# Interface substitutions in a minibinder against a CAAX protease

The target is a CAAX protease from Micrococcaceae.

Target sequence: MPEGLPHATIPTPDQAVAWLSQHRYDKYLAMASGDHLLALEIYAWNSELSSAILRDLAHVEVAVRNALDAELAPAFPDWATQSAPGWLNLENGTQRVRLRQQRLNNDGLKLLRSAQRDIGTSATHGMVIARLSFGFWQFLITPRARESTLWTPYLHKAFPRGTARADVAKYLDSAVSLRNRLAHLEPVASASTSVTRRLEDMNFLFKLVSPEVYEWITDNSDVTEIIDRAPVTGLIPTSSTQTP

Starting binder, the initial baseline: GREEDLQEIRENLAEIEELAALYREDSGDEQEDVLDEIAYFADQILMLAYDAQGYGNDKIDELIEQIKDAFYAKEDASELLIEFIKAVKEFLAQ

The two are predicted to dock like this:
Amino acid sequence: MPEGLPHATIPTPDQAVAWLSQHRYDKYLAMASGDHLLALEIYAWNSELSSAILRDLAHVEVAVRNALDAELAPAFPDWATQSAPGWLNLENGTQRVRLRQQRLNNDGLKLLRSAQRDIGTSATHGMVIARLSFGFWQFLITPRARESTLWTPYLHKAFPRGTARADVAKYLDSAVSLRNRLAHLEPVASASTSVTRRLEDMNFLFKLVSPEVYEWITDNSDVTEIIDRAPVTGLIPTSSTQTP
Amino acid sequence: GREEDLQEIRENLAEIEELAALYREDSGDEQEDVLDEIAYFADQILMLAYDAQGYGNDKIDELIEQIKDAFYAKEDASELLIEFIKAVKEFLAQ
């Protein structure tokens, strides 16, 4: 048995509140049924799990971003460096759908211009693409209003033949929701939502976009191992449903 | 700042209230379009609420997930929308 390392004093409840805020400390304390030491163990475990999920999400975000750009770039070369890319002006359908498309296009243009300004006058297409948030790419697919302007003419090609936009939209929504929780430092192991389903959807998305890269990434992911060593049972509910 | 975030939440909520009325009247493909727009504004409200208070709102987050689950399952979301609007109004009244 190796010699023990020096041990720092475990934070007191007052120190944990000062560090995490009362609100965040109370979430971990509730998971621990009021046990302060167990709350700290759950905090540490949740931090490790969050880091592992963030690592996996980063790979998914890169894959989705590049796959979608690969389908836009032939029709709209260097679109990310333009002041008004042509695909941001596409609209069709009923008046309500066109108004929705106009709003989505305006929001996208604002995000694009912000990314261009942040990089400056030497911006390349690839630099701008890498600066655009996961949410930018999500909103190319998840709104049904995008079906006729973007999915059908271009983006469906990033996915296997027969893939429905709505299925990709569901998986993208789960992945972005998970990323937002991580970005806000909220506990991933919230009792109010099933992280297992969101992880499954994220993995389905990855497999659809980059199946060989997906296999390599999942072989190297730490997420399942970390979930399996949760300090308290039931923090990560197991999904009981497998198929449609 | 905080007050700008709260005003933007009010604007997004007004959109959702209008869309919820349309949802109750629509059917088929138009109802799906309305739900899709509701989900967009609801996600914006969740993020703005986080920005305004510095931590998440679990009730709003849970209701959004339940609404989306009903949407993907093709189930009626009317009661969940009422609860969501109420939860956002309660947040704004703080």
């Amino acid at each position: 048995m190796p010699e023990g390392l020096p041990h720092a004093t475990i934070p007191t409840p007052d120190q944990a509140v000062a560090w995490l805020s009362q609100h965040r400390y109370d979430k971990y304390l509730a998971m621990a049924s009021g046990d302060h030491l167990l709350a700290l163990e759950i905090y540490a475990w949740n931090s490790e799990l969050s880091s592992a999920i963030l690592r996996d999400l980063a790979h998914v975000e890169v894959a989705v971003r590049n796959a979608l750009d690969a389908e836009l770039a032939p029709a709209f070369p260097d679109w990310a460096t333009q002041s008004a890319p042509g695909w941001l002006n596409l609209e069709n359908g009923t008046q309500r759908v066109r108004l929705r498309q106009q709003r989505l296009n305006n929001d996208g243009l604002k995000l694009l211009r912000s990314a261009q300004r942040d990089i400056g006058t030497s911006a390349t297409h690839g630099m701008v693409i890498a600066r655009l948030s996961f949410g930018f790419w999500q909103f190319l697919i998840t709104p049904r209003a995008r079906e006729s302007t973007l999915w059908t003419p271009y983006l469906h090609k990033a996915f296997p033949r027969g893939t429905a936009r709505a299925d990709v939209a569901k998986y993208l929504d789960s992945a972005v929701s998970l990323r937002n929780r991580l970005a806000h430092l909220e506990p991933v192991a919230s009792a109010s939502t099933s992280v297992t389903r969101r992880l499954e959807d994220m993995n389905f998305l990855f497999k659809l976009v980059s199946p060989e890269v997906y296999e390599w990434i999942t072989d190297n992911s730490d997420v399942t191992e970390i979930i399996d060593r949760a300090p308290v049972t039931g923090l990560i509910p197991t999904s009981s449903t497998q198929t449609p | 700042g905080r007050e700008e975030d709260l005003q933007e939440i009010r604007e997004n909520l007004a959109e959702i209230e209008e869309l919820a009325a349309l949802y109750r009247e629509d059917s088929g493909d138009e109802q799906e379009d309305v739900l899709d727009e509701i989900a967009y504004f609801a996600d914006q409200i969740l993020m703005l609420a986080y920005d305004a208070q510095g931590y998440g709102n679990d009730k709003i987050d849970e209701l959004i997930e339940q609404i989306k689950d009903a949407f993907y399952a093709k189930e009626d979301a009317s009661e969940l929308l009422i609860e969501f609007i109420k939860a956002v109004k309660e947040f704004l009244a703080q």

All structures and binding outcomes here are computed from models of the complex rather than measured.

## 1. Leu22 to Ile

Changing binder Leu22 to Ile leaves predicted binding about the same. Leucine, in helix 1, only grazes target Arg96, and isoleucine makes no lasting contact, so little seems to depend on this side chain. The baseline stays.

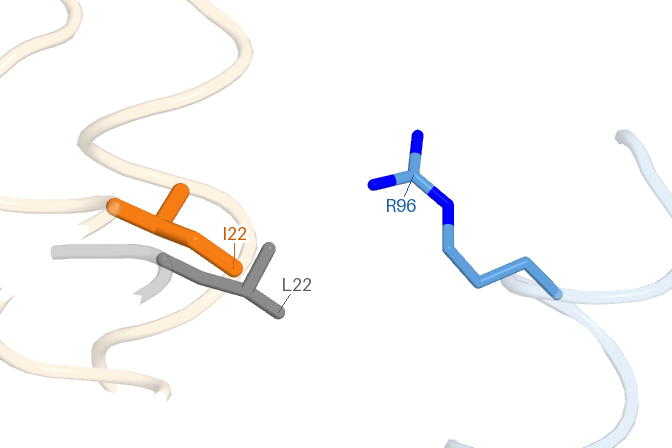
Leu22 to Ile near target Arg96, with the old side chain gray, the new one orange and the target blue. In every panel, a dashed line is a polar contact in that particular model; some don't hold up in repeat predictions, and the text doesn't count them.

## 2. Glu37 to Arg

With Glu37 to Arg, the variant is expected to be a weaker binder and is dropped. The helix 2 glutamate forms salt bridges with target Arg100 and Arg103, whereas arginine merely rests against target Leu104. Giving up those pairings and adding positive charge to a basic patch probably explains the decline.

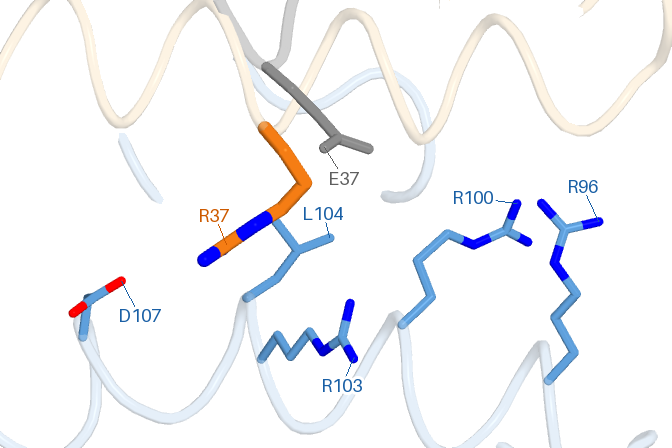
Glu37 to Arg among target Arg100, Arg103 and Leu104.

## 3. Leu22 to Phe

By the model, Leu22 to Phe makes binding neither more nor less likely. The larger ring brushes target Arg96 as lightly as leucine does, again suggesting a peripheral position. Leucine is retained.

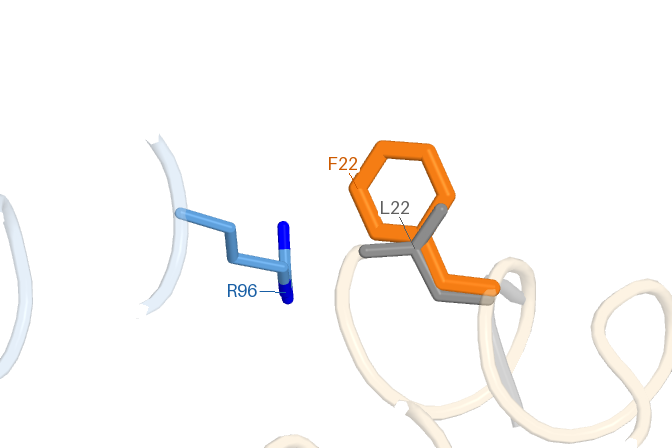
Leu22 to Phe beside target Arg96.

## 4. Glu32 to Lys and Tyr55 to Trp

Combining Glu32 to Lys with Tyr55 to Trp gives a weaker predicted binder, so neither is kept. In helix 2, a salt bridge to target Arg144 becomes an encounter between positive charges. Either ring at loop position 55 lies against target His23. Repulsion is the likelier cause, although the substitutions are not tested separately.

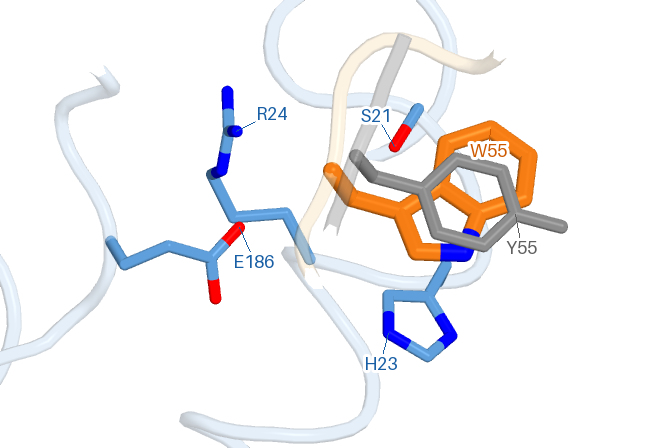
Tyr55 to Trp near target His23 and Arg24.

## 5. Tyr72 to Asp

The Tyr72 to Asp variant is less likely to bind, by the model, and is set aside. Aspartate preserves this helix 3 contact with target Lys170 and adds a salt bridge. However, the binder shifts, and its Asp36 loses contact with target Pro143 and a hydrogen bond to the Arg144 backbone. A charge pair apparently cannot replace the ring in seating the binder.

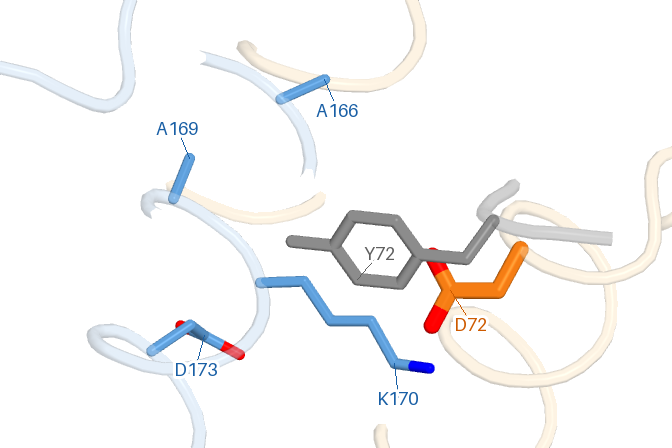
Tyr72 to Asp with target Ala166, Ala169, Lys170 and Asp173.

## 6. Glu65 to Phe

Glu65 to Phe is expected to produce a much stronger binder, which becomes the baseline. This helix 3 position trades a salt bridge with target Arg198 for a ring nestled against Ser194, Arg197 and Arg198. Arginine offers aliphatic carbons and a flat cationic group, both plausible partners for an aromatic face. Binder Asp61 also picks up a salt bridge to target Arg198, perhaps making up for the lost one.

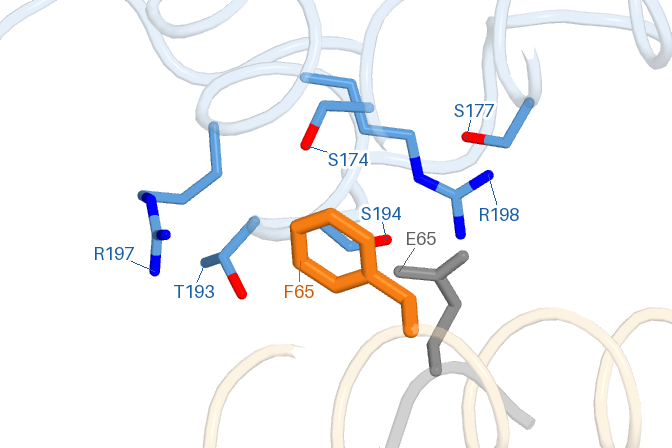
Glu65 to Phe against target Ser194, Arg197 and Arg198.

## 7. Phe65 to Glu and Lys68 to Gly

Together, Phe65 to Glu and Lys68 to Gly make binding far less likely in the model, and the baseline stands. Glutamate pairs with target Arg181 and Arg198, but the ring's contacts vanish, glycine cannot reach target Asp173 as lysine does, and the binder moves. This fits a preference for phenylalanine at 65, though glycine may also destabilize helix 3.

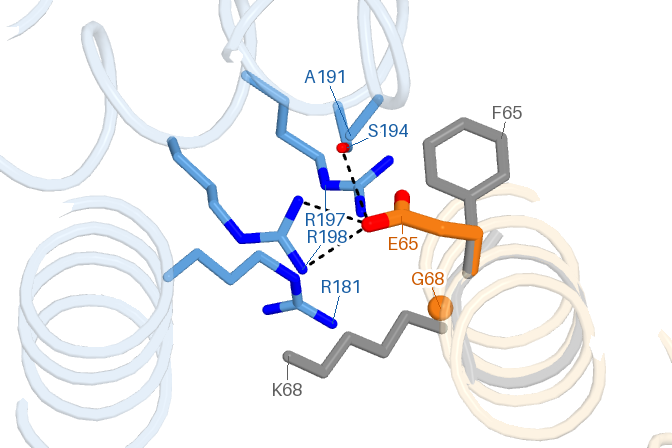
Phe65 to Glu and Lys68 to Gly near target Arg181, Ser194 and Arg198, with the old binder overlaid on the new pose.

## 8. Tyr72 to Phe

Expected binding is essentially unchanged by Tyr72 to Phe, which is not adopted. The baseline tyrosine touches target Ala166, Ala169 and Lys170 and hydrogen-bonds to Asp173; phenylalanine keeps only the Lys170 contact. Considered alongside the aspartate variant, this suggests that the ring matters more than its hydroxyl.

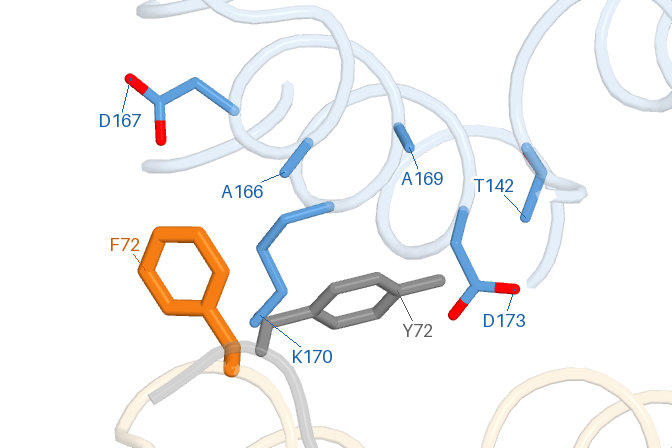
Tyr72 to Phe beside target Ala166, Lys170 and Asp173.

## 9. Phe65 to Gln and Lys68 to Tyr

A weaker binder is expected from Phe65 to Gln with Lys68 to Tyr, and both are discarded. Glutamine hydrogen-bonds to target Ser194 but lacks the ring's contacts with Arg197 and Arg198. Tyrosine, like lysine, leans on target Asp173. Losing Phe65 is a plausible cause, but position 68 may contribute.

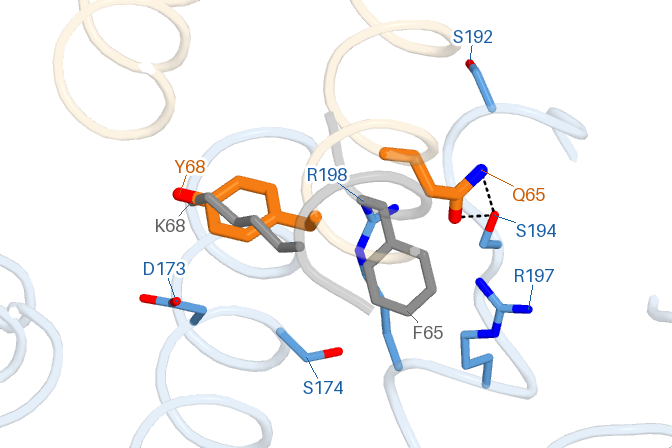
Phe65 to Gln and Lys68 to Tyr with target Asp173, Ser194, Arg197 and Arg198.

## 10. Asp58 to Glu and Glu62 to Leu

The model finds the variant carrying Asp58 to Glu and Glu62 to Leu less likely to bind, so the baseline remains. Within helix 3, position 58 retains its salt bridges to target Lys27 and Arg181. Leucine touches target Ser192 but forfeits a hydrogen bond to Ser194 and a salt bridge to Arg198. Those polar losses may underlie the pair's result.

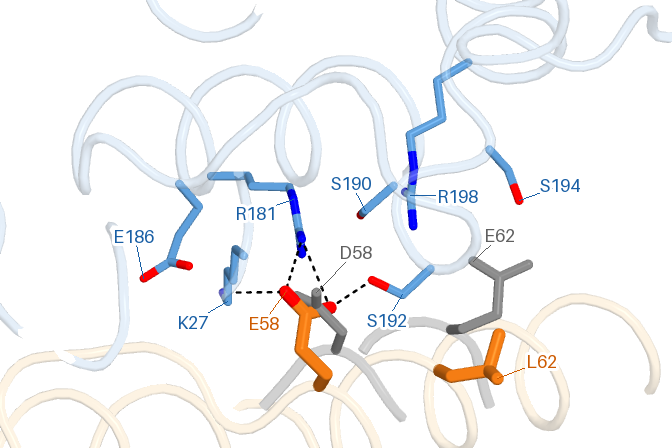
Asp58 to Glu and Glu62 to Leu near target Lys27, Arg181, Ser194 and Arg198.

## 11. Phe41 to Tyr and Tyr55 to Arg

Pairing Phe41 to Tyr with Tyr55 to Arg weakens predicted binding, and neither goes forward. The helix 2 tyrosine turns a glancing contact with target Arg103 into a hydrogen bond, while arginine stays against target His23 and hydrogen-bonds to it. These local gains do not explain the outcome, though elsewhere binder Tyr72 loses its hold on target Asp173.

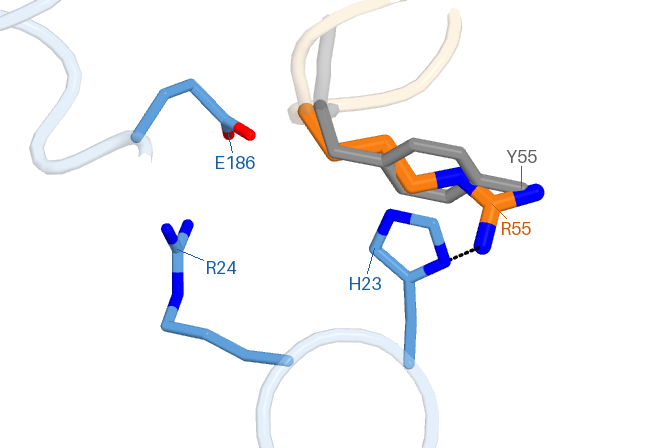
Tyr55 to Arg beside target His23, Arg24 and Glu186.

## 12. Asn57 to Thr

Asn57 to Thr makes the design more likely to bind, by the model, and enters the baseline. Asparagine has no persistent partner, whereas threonine hydrogen-bonds to target Lys27 and Glu186. Its hydroxyl can both accept and donate, which probably helps anchor the start of helix 3 to these oppositely charged residues. Binder Tyr50 also gains contact with target Arg181 and Glu186.

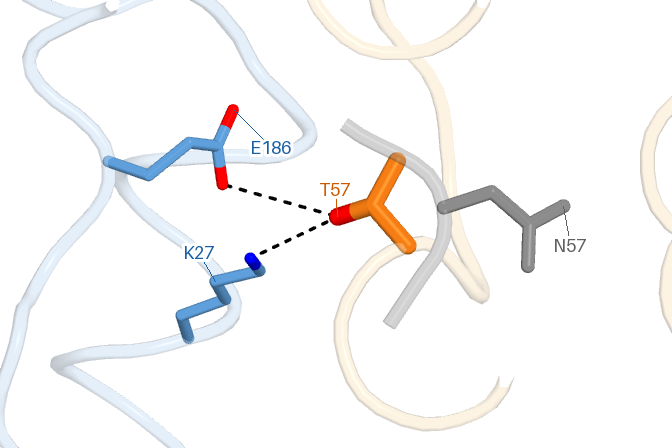
Asn57 to Thr with target Lys27 and Glu186.

## 13. Asp26 to Thr and Glu32 to Leu

The variant with Asp26 to Thr and Glu32 to Leu is expected to be a stronger binder, and both are carried forward. Neither residue at binder loop position 26 steadily engages the target. Leucine gives up the salt bridge to target Arg144 but remains against it, while binder Tyr40 gains contact with target Arg103 and Leu104. Helix 2 may fit more snugly, although neither substitution can be credited alone.

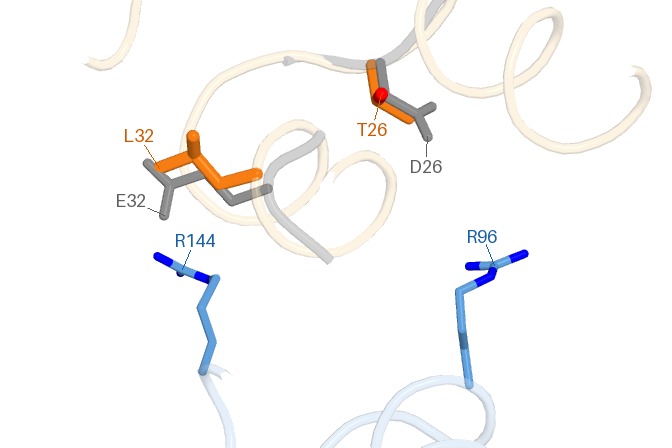
Glu32 to Leu and Asp26 to Thr with target Arg96 and Arg144.

## 14. Asp36 to Tyr and Lys68 to Arg

Asp36 to Tyr plus Lys68 to Arg leaves the modelled likelihood of binding similar, and the baseline is unaltered. Position 36 exchanges a salt bridge to target Arg100 and a hydrogen bond to the Arg144 backbone for contacts with Thr142 and Pro143. Arginine preserves the salt bridge to target Asp173. Gains and losses may cancel.

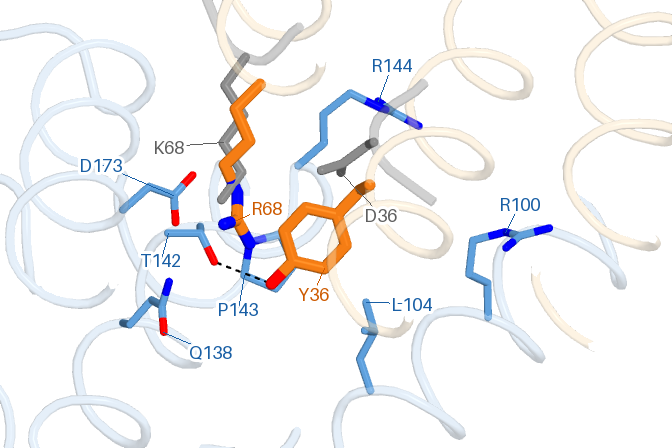
Asp36 to Tyr and Lys68 to Arg near target Arg100, Thr142, Pro143 and Asp173.

## 15. Glu37 to Asp and Tyr40 to Glu

A binder of comparable strength is predicted for Glu37 to Asp with Tyr40 to Glu, so neither is retained. Aspartate keeps the salt bridge to target Arg103 and adds one to Arg100. This may offset position 40, which loses contact with target Arg103 and Leu104 and replaces a hydrogen bond to Asp107 with a nearby like charge.

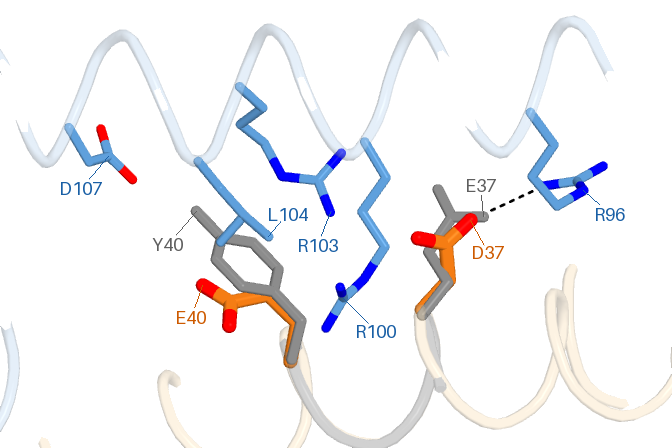
Glu37 to Asp and Tyr40 to Glu among target Arg100, Arg103, Leu104 and Asp107.

## 16. Phe41 to Leu

After Phe41 to Leu, the design is about as likely to bind, by the model, and phenylalanine stays. The ring rests on target Arg103, which leucine only skims. A new salt bridge from binder Glu15 to that arginine may compensate for the one binder Glu37 loses.

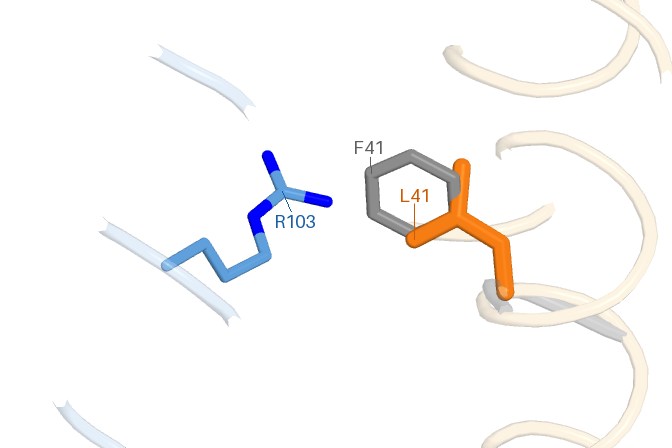
Phe41 to Leu beside target Arg103.

## What the predictions favor

The best design carries Asp26 to Thr, Glu32 to Leu, Asn57 to Thr and Glu65 to Phe, and is expected to be a much stronger binder than the start.

Final sequence: GREEDLQEIRENLAEIEELAALYRETSGDEQLDVLDEIAYFADQILMLAYDAQGYGTDKIDELIFQIKDAFYAKEDASELLIEFIKAVKEFLAQ

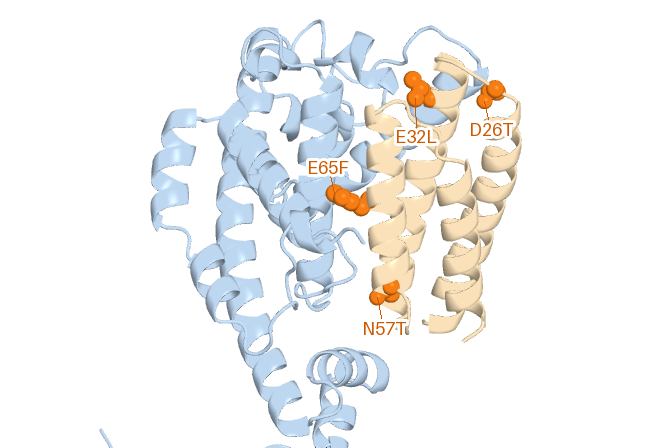
The final complex, with the target pale blue, the binder pale orange and the substituted side chains as orange spheres.

The predictions favor acidic and aromatic side chains on binder helices 2 and 3, facing an arginine-rich target surface. In helix 3, the clearest preferences are Phe65 against target Ser194, Arg197 and Arg198, and Thr57 hydrogen-bonded to target Lys27 and Glu186. An aromatic ring suits position 72, acids at 58, 61, 62 and 69 supply salt bridges, and a basic residue at 68 complements target Asp173.

In helix 2, the models favor an acid at 37 facing target Arg100 and Arg103. Leucine at 32, against target Arg144, is favored in combination with binder Thr26. Binder positions 22 and 41 tolerate the hydrophobic replacements tried.

The predictions argue against positive charge at binder position 37 and aspartate at 72. On the less direct evidence of paired substitutions, they also discourage lysine at 32, removing the acid at 62 and replacing the ring at 65 with a polar side chain.